Interviewer: The target is an ABM domain-containing protein from Spirosomataceae: MQKILALVHLKGSSLQHYDNFAKEQINAAKHLLSERLHHFVSIGEDEILIADVWKSAEVFSKYVDILMPLALQNGFTPKAEINNLNQEVS

The starting design is an 82-residue minibinder: MSEEKREKLNKILKLAWKILAEIPGMSIDIENAHLPEFLKDEKEILKYLRDFIDFLFEIGGENEKLREKIEKLKKLLEEEEQ

Co-folded model of the target and the binder:
């Protein structure tokens, strides 16, 4: 399986609601969280930046299907970039 | 945890995100990284930073220049774990 880094930009009307969104996504997607290998969050002035490492792009896609409606309900407009975690030798 | 120590850990976080952005193939722009306000417990923050640094070694540790930066960051974190 090819691990991926999902870099998610959460822009929205209220960054103060991130804690509620975070709790909701844990409850809704807890069956997938064992497949999330790393979870790094930075809270900035204008956006929240999340770097998640998933076991595969397929698992991330399932997570997004659950996550997208919850993000919209909480006023976030998520954008994701997917990076393959290549073990390229230079 | 003192405000001074949180600020030092916040600097370590900013460096970790900057190194991530320097890894080849990463198309990201990270300028204003801050520890999330919900991370207030020192043990949790230290574990978070350790996990981040371990990840940086995994994806960038074969690059000599990046490895040197990650090693320096690891030493900074170890000083805060003392």
């Amino acid at each position: 399986m090819q691990k991926i880094l999902a870099l998610v930009h959460l822009k929205g009307s209220s960054l103060q609601h991130y804690d509620n969104f975070a709790k909701e996504q844990i409850n809704a997607a807890k069956h997938l969280l064992s497949e999330r290998l790393h979870h790094f969050v930075s809270i900035g002035e204008d956006e929240i930046l999340i770097a998640d490492v998933w076991k595969s792009a397929e698992v991330f896609s399932k997570y997004v299907d659950i996550l997208m409606p919850l993000a919209l309900q909480n006023g976030f407009t998520p954008k994701a970039e997917i990076n393959n975690l290549n073990q390229e030798v230079s | 945890m003192s405000e001074e120590k949180r600020e030092k850990l916040n600097k370590i976080l900013k460096l970790a995100w900057k190194i991530l952005a320097e890894i080849p193939g990463m198309s990201i722009d990270i300028e204003n990284a801050h520890l999330p306000e919900f991370l207030k417990d020192e043990k949790e923050i230290l574990k978070y930073l350790r996990d981040f640094i371990d990840f940086l070694f995994e994806i960038g540790g074969e690059n000599e220049k990046l490895r040197e930066k990650i090693e320096k960051l690891k030493k900074l974190l170890e000083e805060e774990e003392q």

Where do they meet?

Designer: Mainly on the target's strands. Trp17, in the binder's first helix, lies against target Phe40, Ser42, Leu49 and Ala51. A binder loop runs past target Leu7 and Ile43, and the second helix gathers Tyr48, Phe52 and Phe55 around target Phe40. All structures and binding effects here are computed predictions, not experimental findings.

Interviewer: Will the target be bound less tightly after changing binder proline 36 to valine?

Designer: No, about equally tightly, by prediction. This loop position keeps its contact with target Val41 and loses Ile43, apparently at little cost. The starting design remains the incumbent, the best so far, on which each candidate is built.

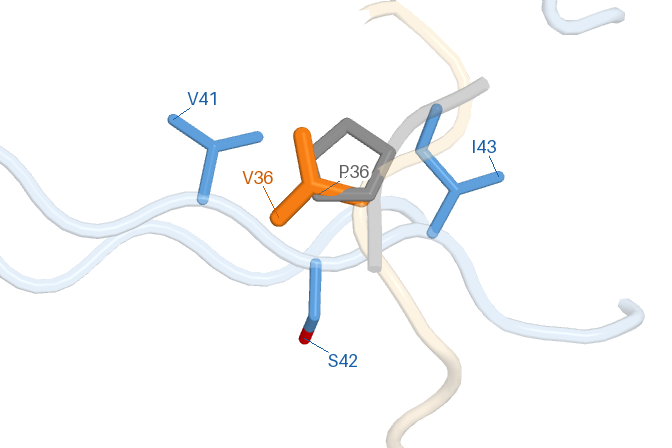
Proline 36 to valine near target Val41 and Ile43, with the old side chain gray, the new orange and target residues blue. Throughout, dashed lines are the polar contacts of just the one model drawn; only those that persist from model to model count as bonds in the text.

Interviewer: I only have budget for improvements. Does methionine 26 to glutamate with alanine 33 to glutamine qualify?

Designer: It qualifies; predicted binding goes up, and both loop replacements carry forward. Position 26 trades target Leu5 and Asn83 for Leu7 and a hydrogen bond to His9, though it nears the like-charged Glu81. Where alanine only grazed target Ser42, glutamine hydrogen-bonds to it and reaches Leu49. Either new bond could contribute.

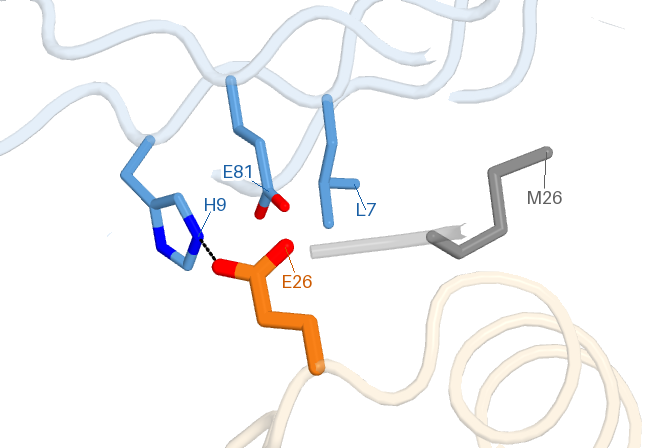
Methionine 26 to glutamate near target Leu7, His9 and Glu81, with the old binder overlaid on the new pose.

Interviewer: Classify binding after leucine 35 to valine as increased, decreased or unchanged.

Designer: Essentially unchanged in the model, so the incumbent stays. This loop leucine only brushes target Ile43, and valine has no steady contact, suggesting a peripheral position.

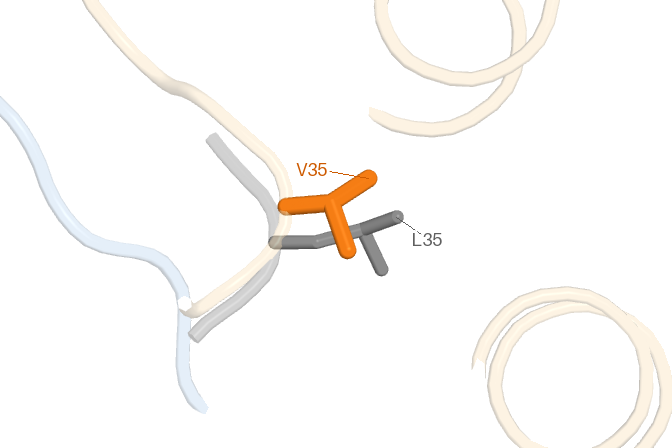
Leucine 35 to valine, with no target residue near enough to draw.

Interviewer: Does a candidate with leucine 20 to asparagine and phenylalanine 52 to asparagine retain less affinity than the incumbent?

Designer: Yes, far less is predicted. Binder Leu20, in the first helix, grazes target Leu5 and Ala51, while binder Phe52 meets target Phe40. The candidate cannot be placed reliably. Small polar groups may disrupt hydrophobic packing at the interface or between the helices.

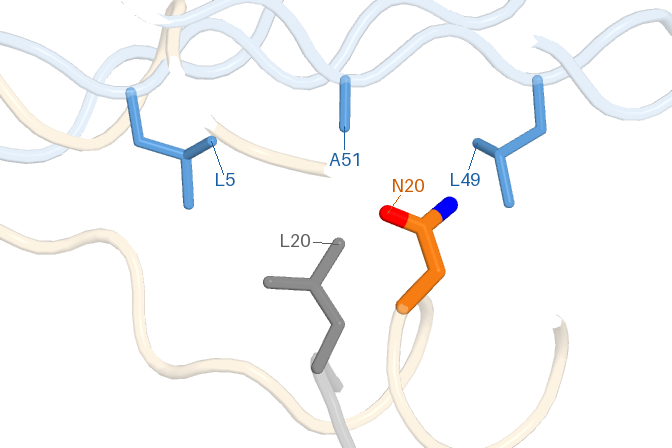
Leucine 20 to asparagine, overlaid on the earlier pose, near target Leu5, Leu49 and Ala51.

Interviewer: In which direction do glutamate 37 to aspartate and phenylalanine 55 to arginine push binding?

Designer: Sharply downward, the model says. Binder Glu37, in the loop, touches target Leu15, and binder Phe55 covers target His38, Phe40 and Val53. The new arrangement is uncertain, but a charge probably suits that largely hydrophobic patch poorly.

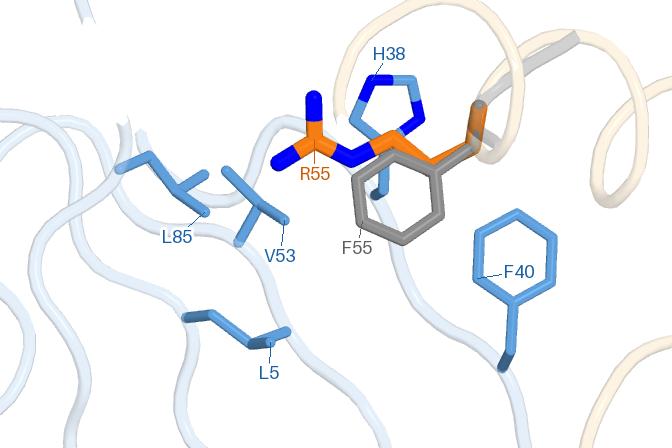
Phenylalanine 55 to arginine, overlaid on the earlier pose, near target His38, Phe40 and Val53.

Interviewer: What is your verdict on glutamine 33 to leucine with tyrosine 48 to arginine?

Designer: Unfavourable; predicted binding falls, and no dependable pose emerges. Leucine cannot make glutamine's hydrogen bond to target Ser42. Arginine replaces a tyrosine that both leans on target Phe40 and bonds to the Val41 backbone. Either loss could matter.

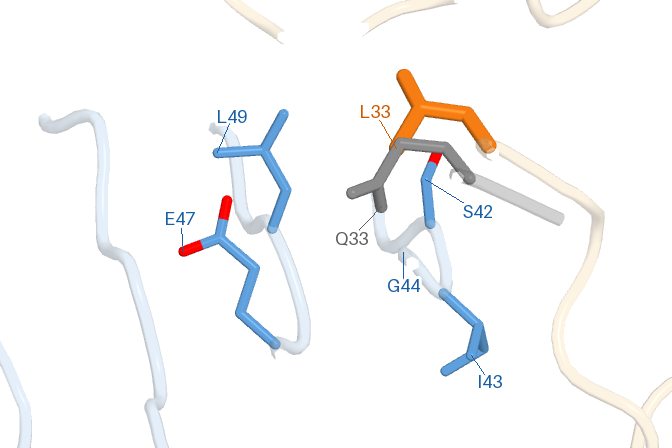
Glutamine 33 to leucine near target Ser42 and Leu49.

Interviewer: Will binding be looser after glutamate 37 to tryptophan and phenylalanine 38 to lysine?

Designer: Yes, it is predicted to loosen. Tryptophan keeps target Leu15 and adds Ile43. Beside it in the loop, lysine forms a salt bridge with target Asp19 but gives up phenylalanine's contact with target Tyr18. The additions may not repay the lost aromatic packing.

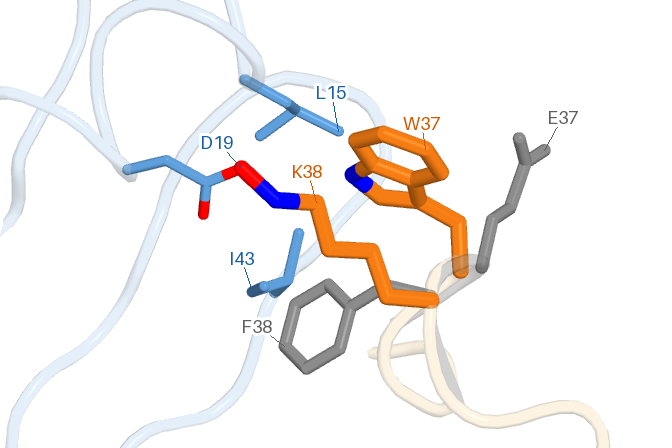
Glutamate 37 to tryptophan and phenylalanine 38 to lysine near target Leu15, Asp19 and Ile43, with the old binder overlaid on the new pose.

Interviewer: Does glutamate 37 to methionine with phenylalanine 52 to methionine earn a place in my budget?

Designer: It doesn't; modelled binding is about flat. Position 37 leaves target Leu15 and merely skims Ile43. Binder Met52 still meets target Phe40, so a nonpolar side chain may suffice there without a ring.

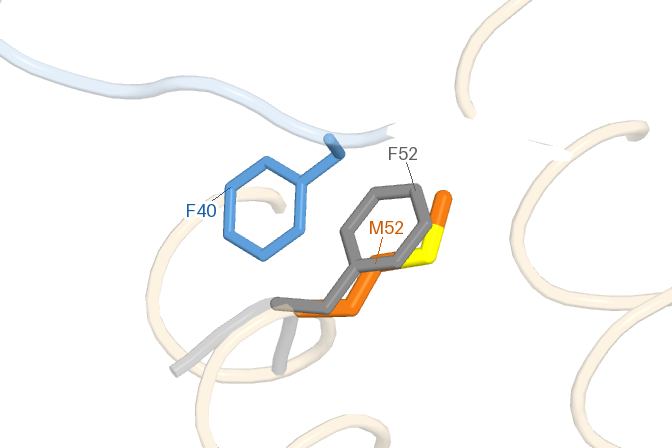
Phenylalanine 52 to methionine beside target Phe40.

Interviewer: How would you classify binding after asparagine 32 to serine and phenylalanine 38 to leucine?

Designer: Decreased, by prediction. In the binder's loop, Asn32 lightly touches target Ile43 through Glu45, while binder Phe38 rests on target Tyr18 and Asp19. Losing the ring may again matter, but two replacements and an uncertain pose leave the cause open.

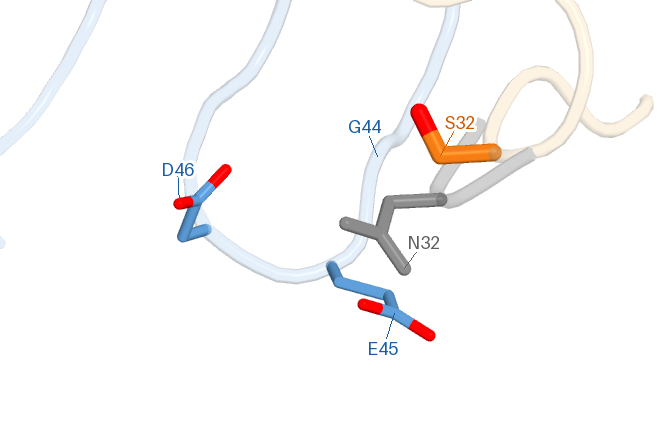
Asparagine 32 to serine near target Gly44, Glu45 and Asp46.

Interviewer: Does aspartate 51 to alanine with phenylalanine 55 to leucine leave less affinity?

Designer: Yes, less is expected. In the second helix, alanine preserves aspartate's contact with target Phe40. Leucine keeps target Val53 but loses His38 and Phe40, suggesting it is too small to span the patch.

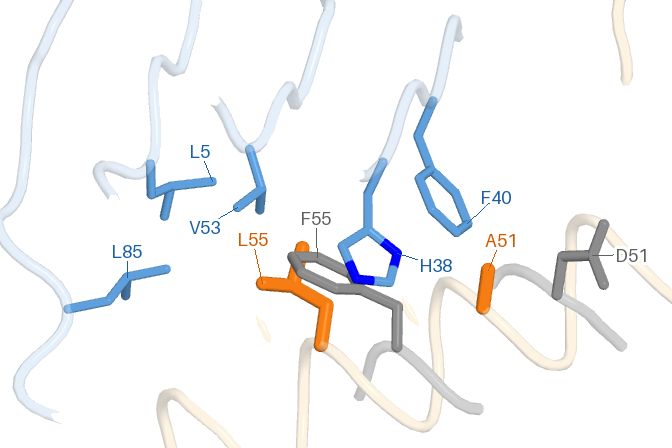
Aspartate 51 to alanine and phenylalanine 55 to leucine near target His38, Phe40 and Val53.

Interviewer: Which way does tryptophan 17 to methionine push binding?

Designer: Downward in the prediction, with no trustworthy placement. The incumbent's tryptophan spreads across target Phe40 through Ser42 and Leu49 through Ala51. A slender, flexible methionine probably cannot replace that broad ring.

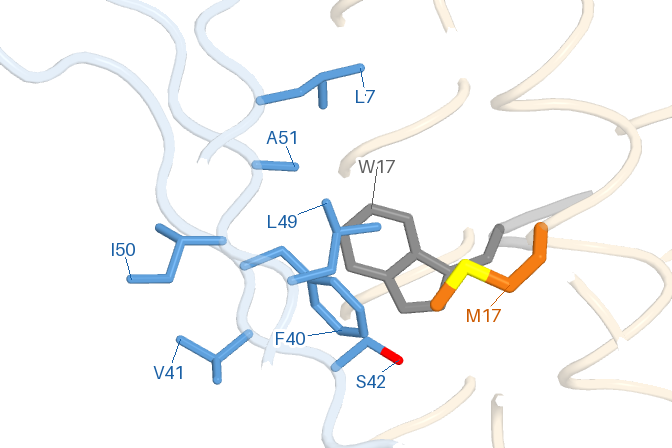
Tryptophan 17 to methionine near target Phe40, Ser42, Leu49 and Ala51.

Interviewer: How do you judge tyrosine 48 to tryptophan with aspartate 51 to histidine?

Designer: Unfavourably; computed binding drops. Both original residues lie against target Phe40, and the new geometry is unclear. Tryptophan is bulkier and lacks tyrosine's hydroxyl, so it might forfeit the bond to the backbone of target Val41.

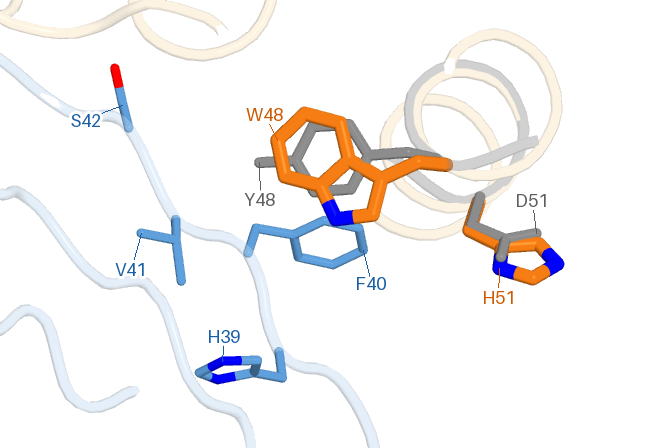
Tyrosine 48 to tryptophan and aspartate 51 to histidine, overlaid on the earlier pose, near target Phe40 and Val41.

Interviewer: Is the target held less tightly after glutamate 26 to glutamine and glutamate 37 to serine?

Designer: No, about as tightly in the model. Glutamine keeps target Leu7 and removes the like charge near Glu81, but loses the His9 bond. Serine lets go of target Leu15, while binder Ser27 gains bonds to target His9 and Glu81. These shifts may cancel.

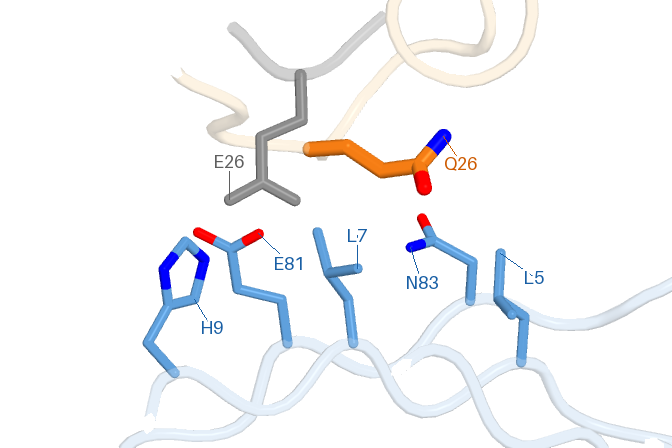
Glutamate 26 to glutamine near target Leu7, His9 and Glu81.

Interviewer: Does glutamate 26 to phenylalanine with isoleucine 28 to proline qualify for my budget?

Designer: It does; predicted binding rises, making this the incumbent. Phenylalanine lies against target Leu7 and His9, exchanging a hydrogen bond for packing and removing the charge near Glu81. Proline keeps isoleucine's contact with target Leu49 and might stiffen the loop. Their contributions cannot be separated.

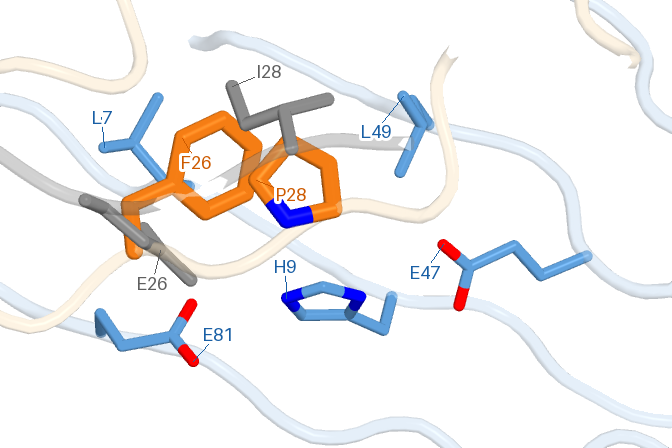
Glutamate 26 to phenylalanine and isoleucine 28 to proline near target Leu7, His9 and Leu49.

Interviewer: Is binding increased, decreased or unchanged by tryptophan 17 to phenylalanine with phenylalanine 26 to methionine?

Designer: Decreased, as modelled. Binder Phe17 still packs widely but lacks the hydrogen bond that the incumbent's tryptophan makes to target Ser42. Methionine keeps target Leu7 and swaps His9 for Glu81. The contacts don't clearly explain the decline.

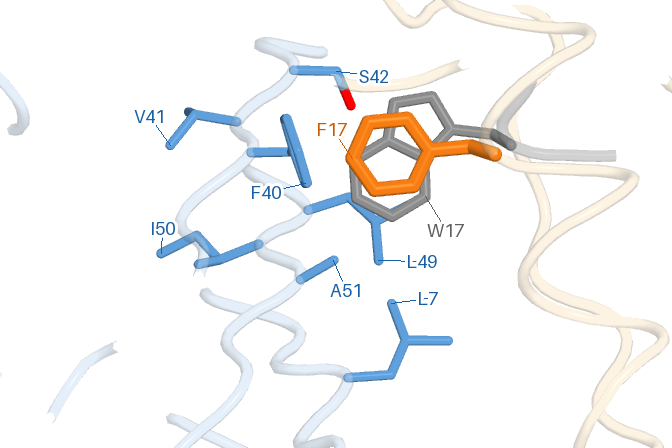
Tryptophan 17 to phenylalanine near target Phe40, Ser42 and Leu49.

Interviewer: Is less affinity retained with glutamine 33 to phenylalanine and glutamate 37 to asparagine?

Designer: Yes, much less is predicted, and the pose is unresolved. Binder Gln33 bonds to target Ser42 and the Glu47 backbone, which phenylalanine's ring cannot do. Binder Glu37 now has no lasting contact, so position 33 is the likelier cause.

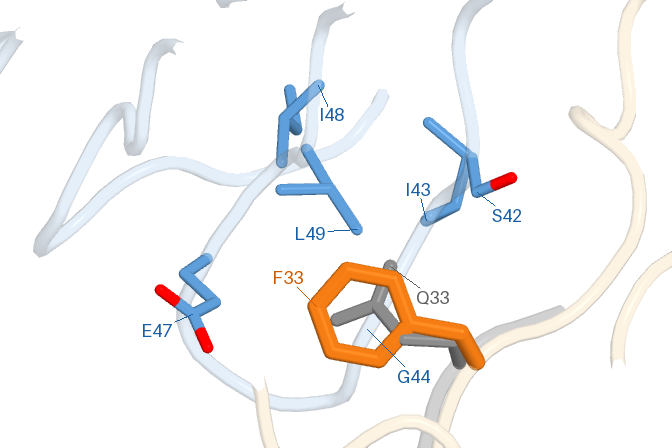
Glutamine 33 to phenylalanine near target Ser42, Glu47 and Leu49.

Interviewer: Where do glutamate 37 to glutamine and phenylalanine 55 to tyrosine send binding?

Designer: Steeply downward, by prediction. Position 37 has no steady contact to lose, but binder Phe55 nestles among target Leu5, His38, Phe40 and Val53. An added hydroxyl may be crowded or lack a partner there, though no reliable structure shows this.

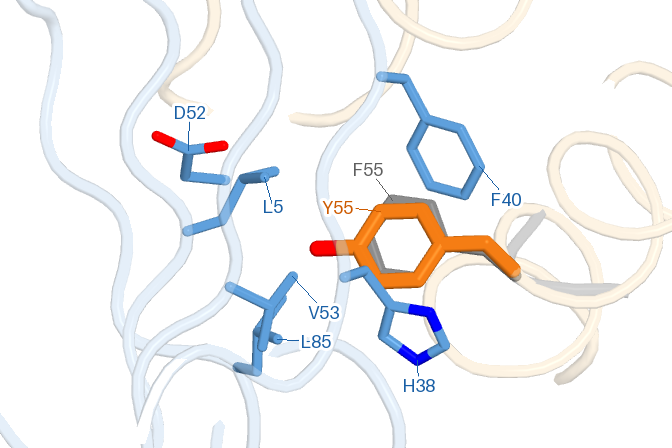
Phenylalanine 55 to tyrosine, overlaid on the earlier pose, near target Leu5, His38, Phe40 and Val53.

Interviewer: What verdict would you give leucine 13 to glutamine?

Designer: Favourable; computed binding goes up, and the replacement is kept. In the first helix, leucine merely rests against target Ser42, whereas glutamine hydrogen-bonds to it, plausibly a better match for a hydroxyl. Binder Trp17 loses its own bond to that serine but regains target Phe40 and Val41.

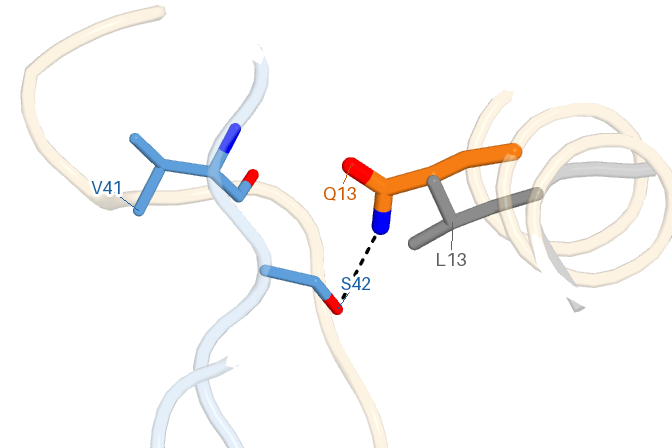
Leucine 13 to glutamine near target Val41 and Ser42.

Interviewer: Will the target be bound less tightly after proline 24 to threonine and proline 28 to valine?

Designer: No, more tightly in the prediction, so both carry forward. Threonine, late in the first helix, reaches target Asn83 where proline had no stable contact. Valine only grazes target Leu7 and Leu49, loosening the contact with the latter. Binder Phe26 leaves target His9 and gains Leu5 and Glu81, while binder Gln13 loses its bond. Removing the prolines may let the loop settle differently.

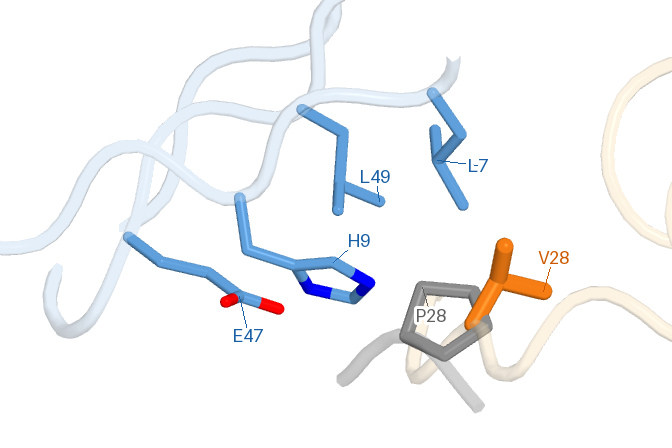
Proline 28 to valine near target Leu7 and Leu49.

Interviewer: Which design is best overall?

Designer: That candidate, predicted to bind far better than the start. It carries Gln13, Thr24, Phe26, Val28 and Gln33: MSEEKREKLNKIQKLAWKILAEITGFSVDIENQHLPEFLKDEKEILKYLRDFIDFLFEIGGENEKLREKIEKLKKLLEEEEQ

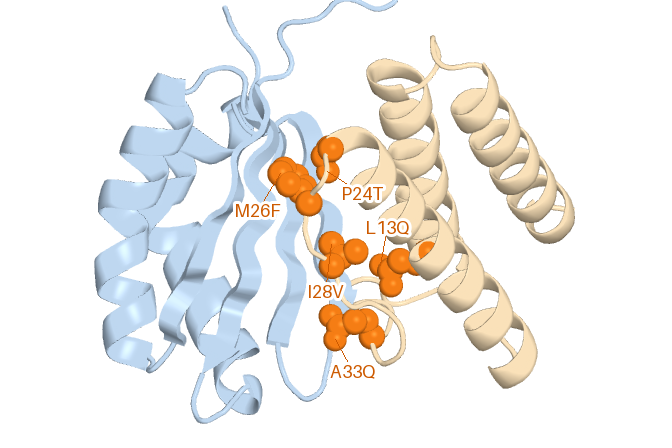
The final complex, with the target pale blue, the binder pale orange and side chains that differ from the start as orange spheres.

Interviewer: What does this target want from a binder?

Designer: The predictions favour aromatic packing across its strands: binder Trp17 over target Phe40, Leu49 and Ala51, binder Phe55 by target His38, Phe40 and Val53, and binder Phe26 against target Leu5 and Leu7. They also favour hydrogen bonds along target Val41 through Ile43, supplied by binder Tyr48, Gln33 and the His34 backbone. Glutamine is preferred to leucine at binder position 13, although its bond does not persist.

Binder positions 35 and 36 tolerate valine, and 52 appears to accept methionine. The predictions discourage shrinking binder Trp17, putting hydrophobic groups at 33, making 20 and 52 polar together, or replacing Phe38, Tyr48 or Phe55, even with similar residues. Most of that evidence comes from paired replacements, so the case for any single position is an inference.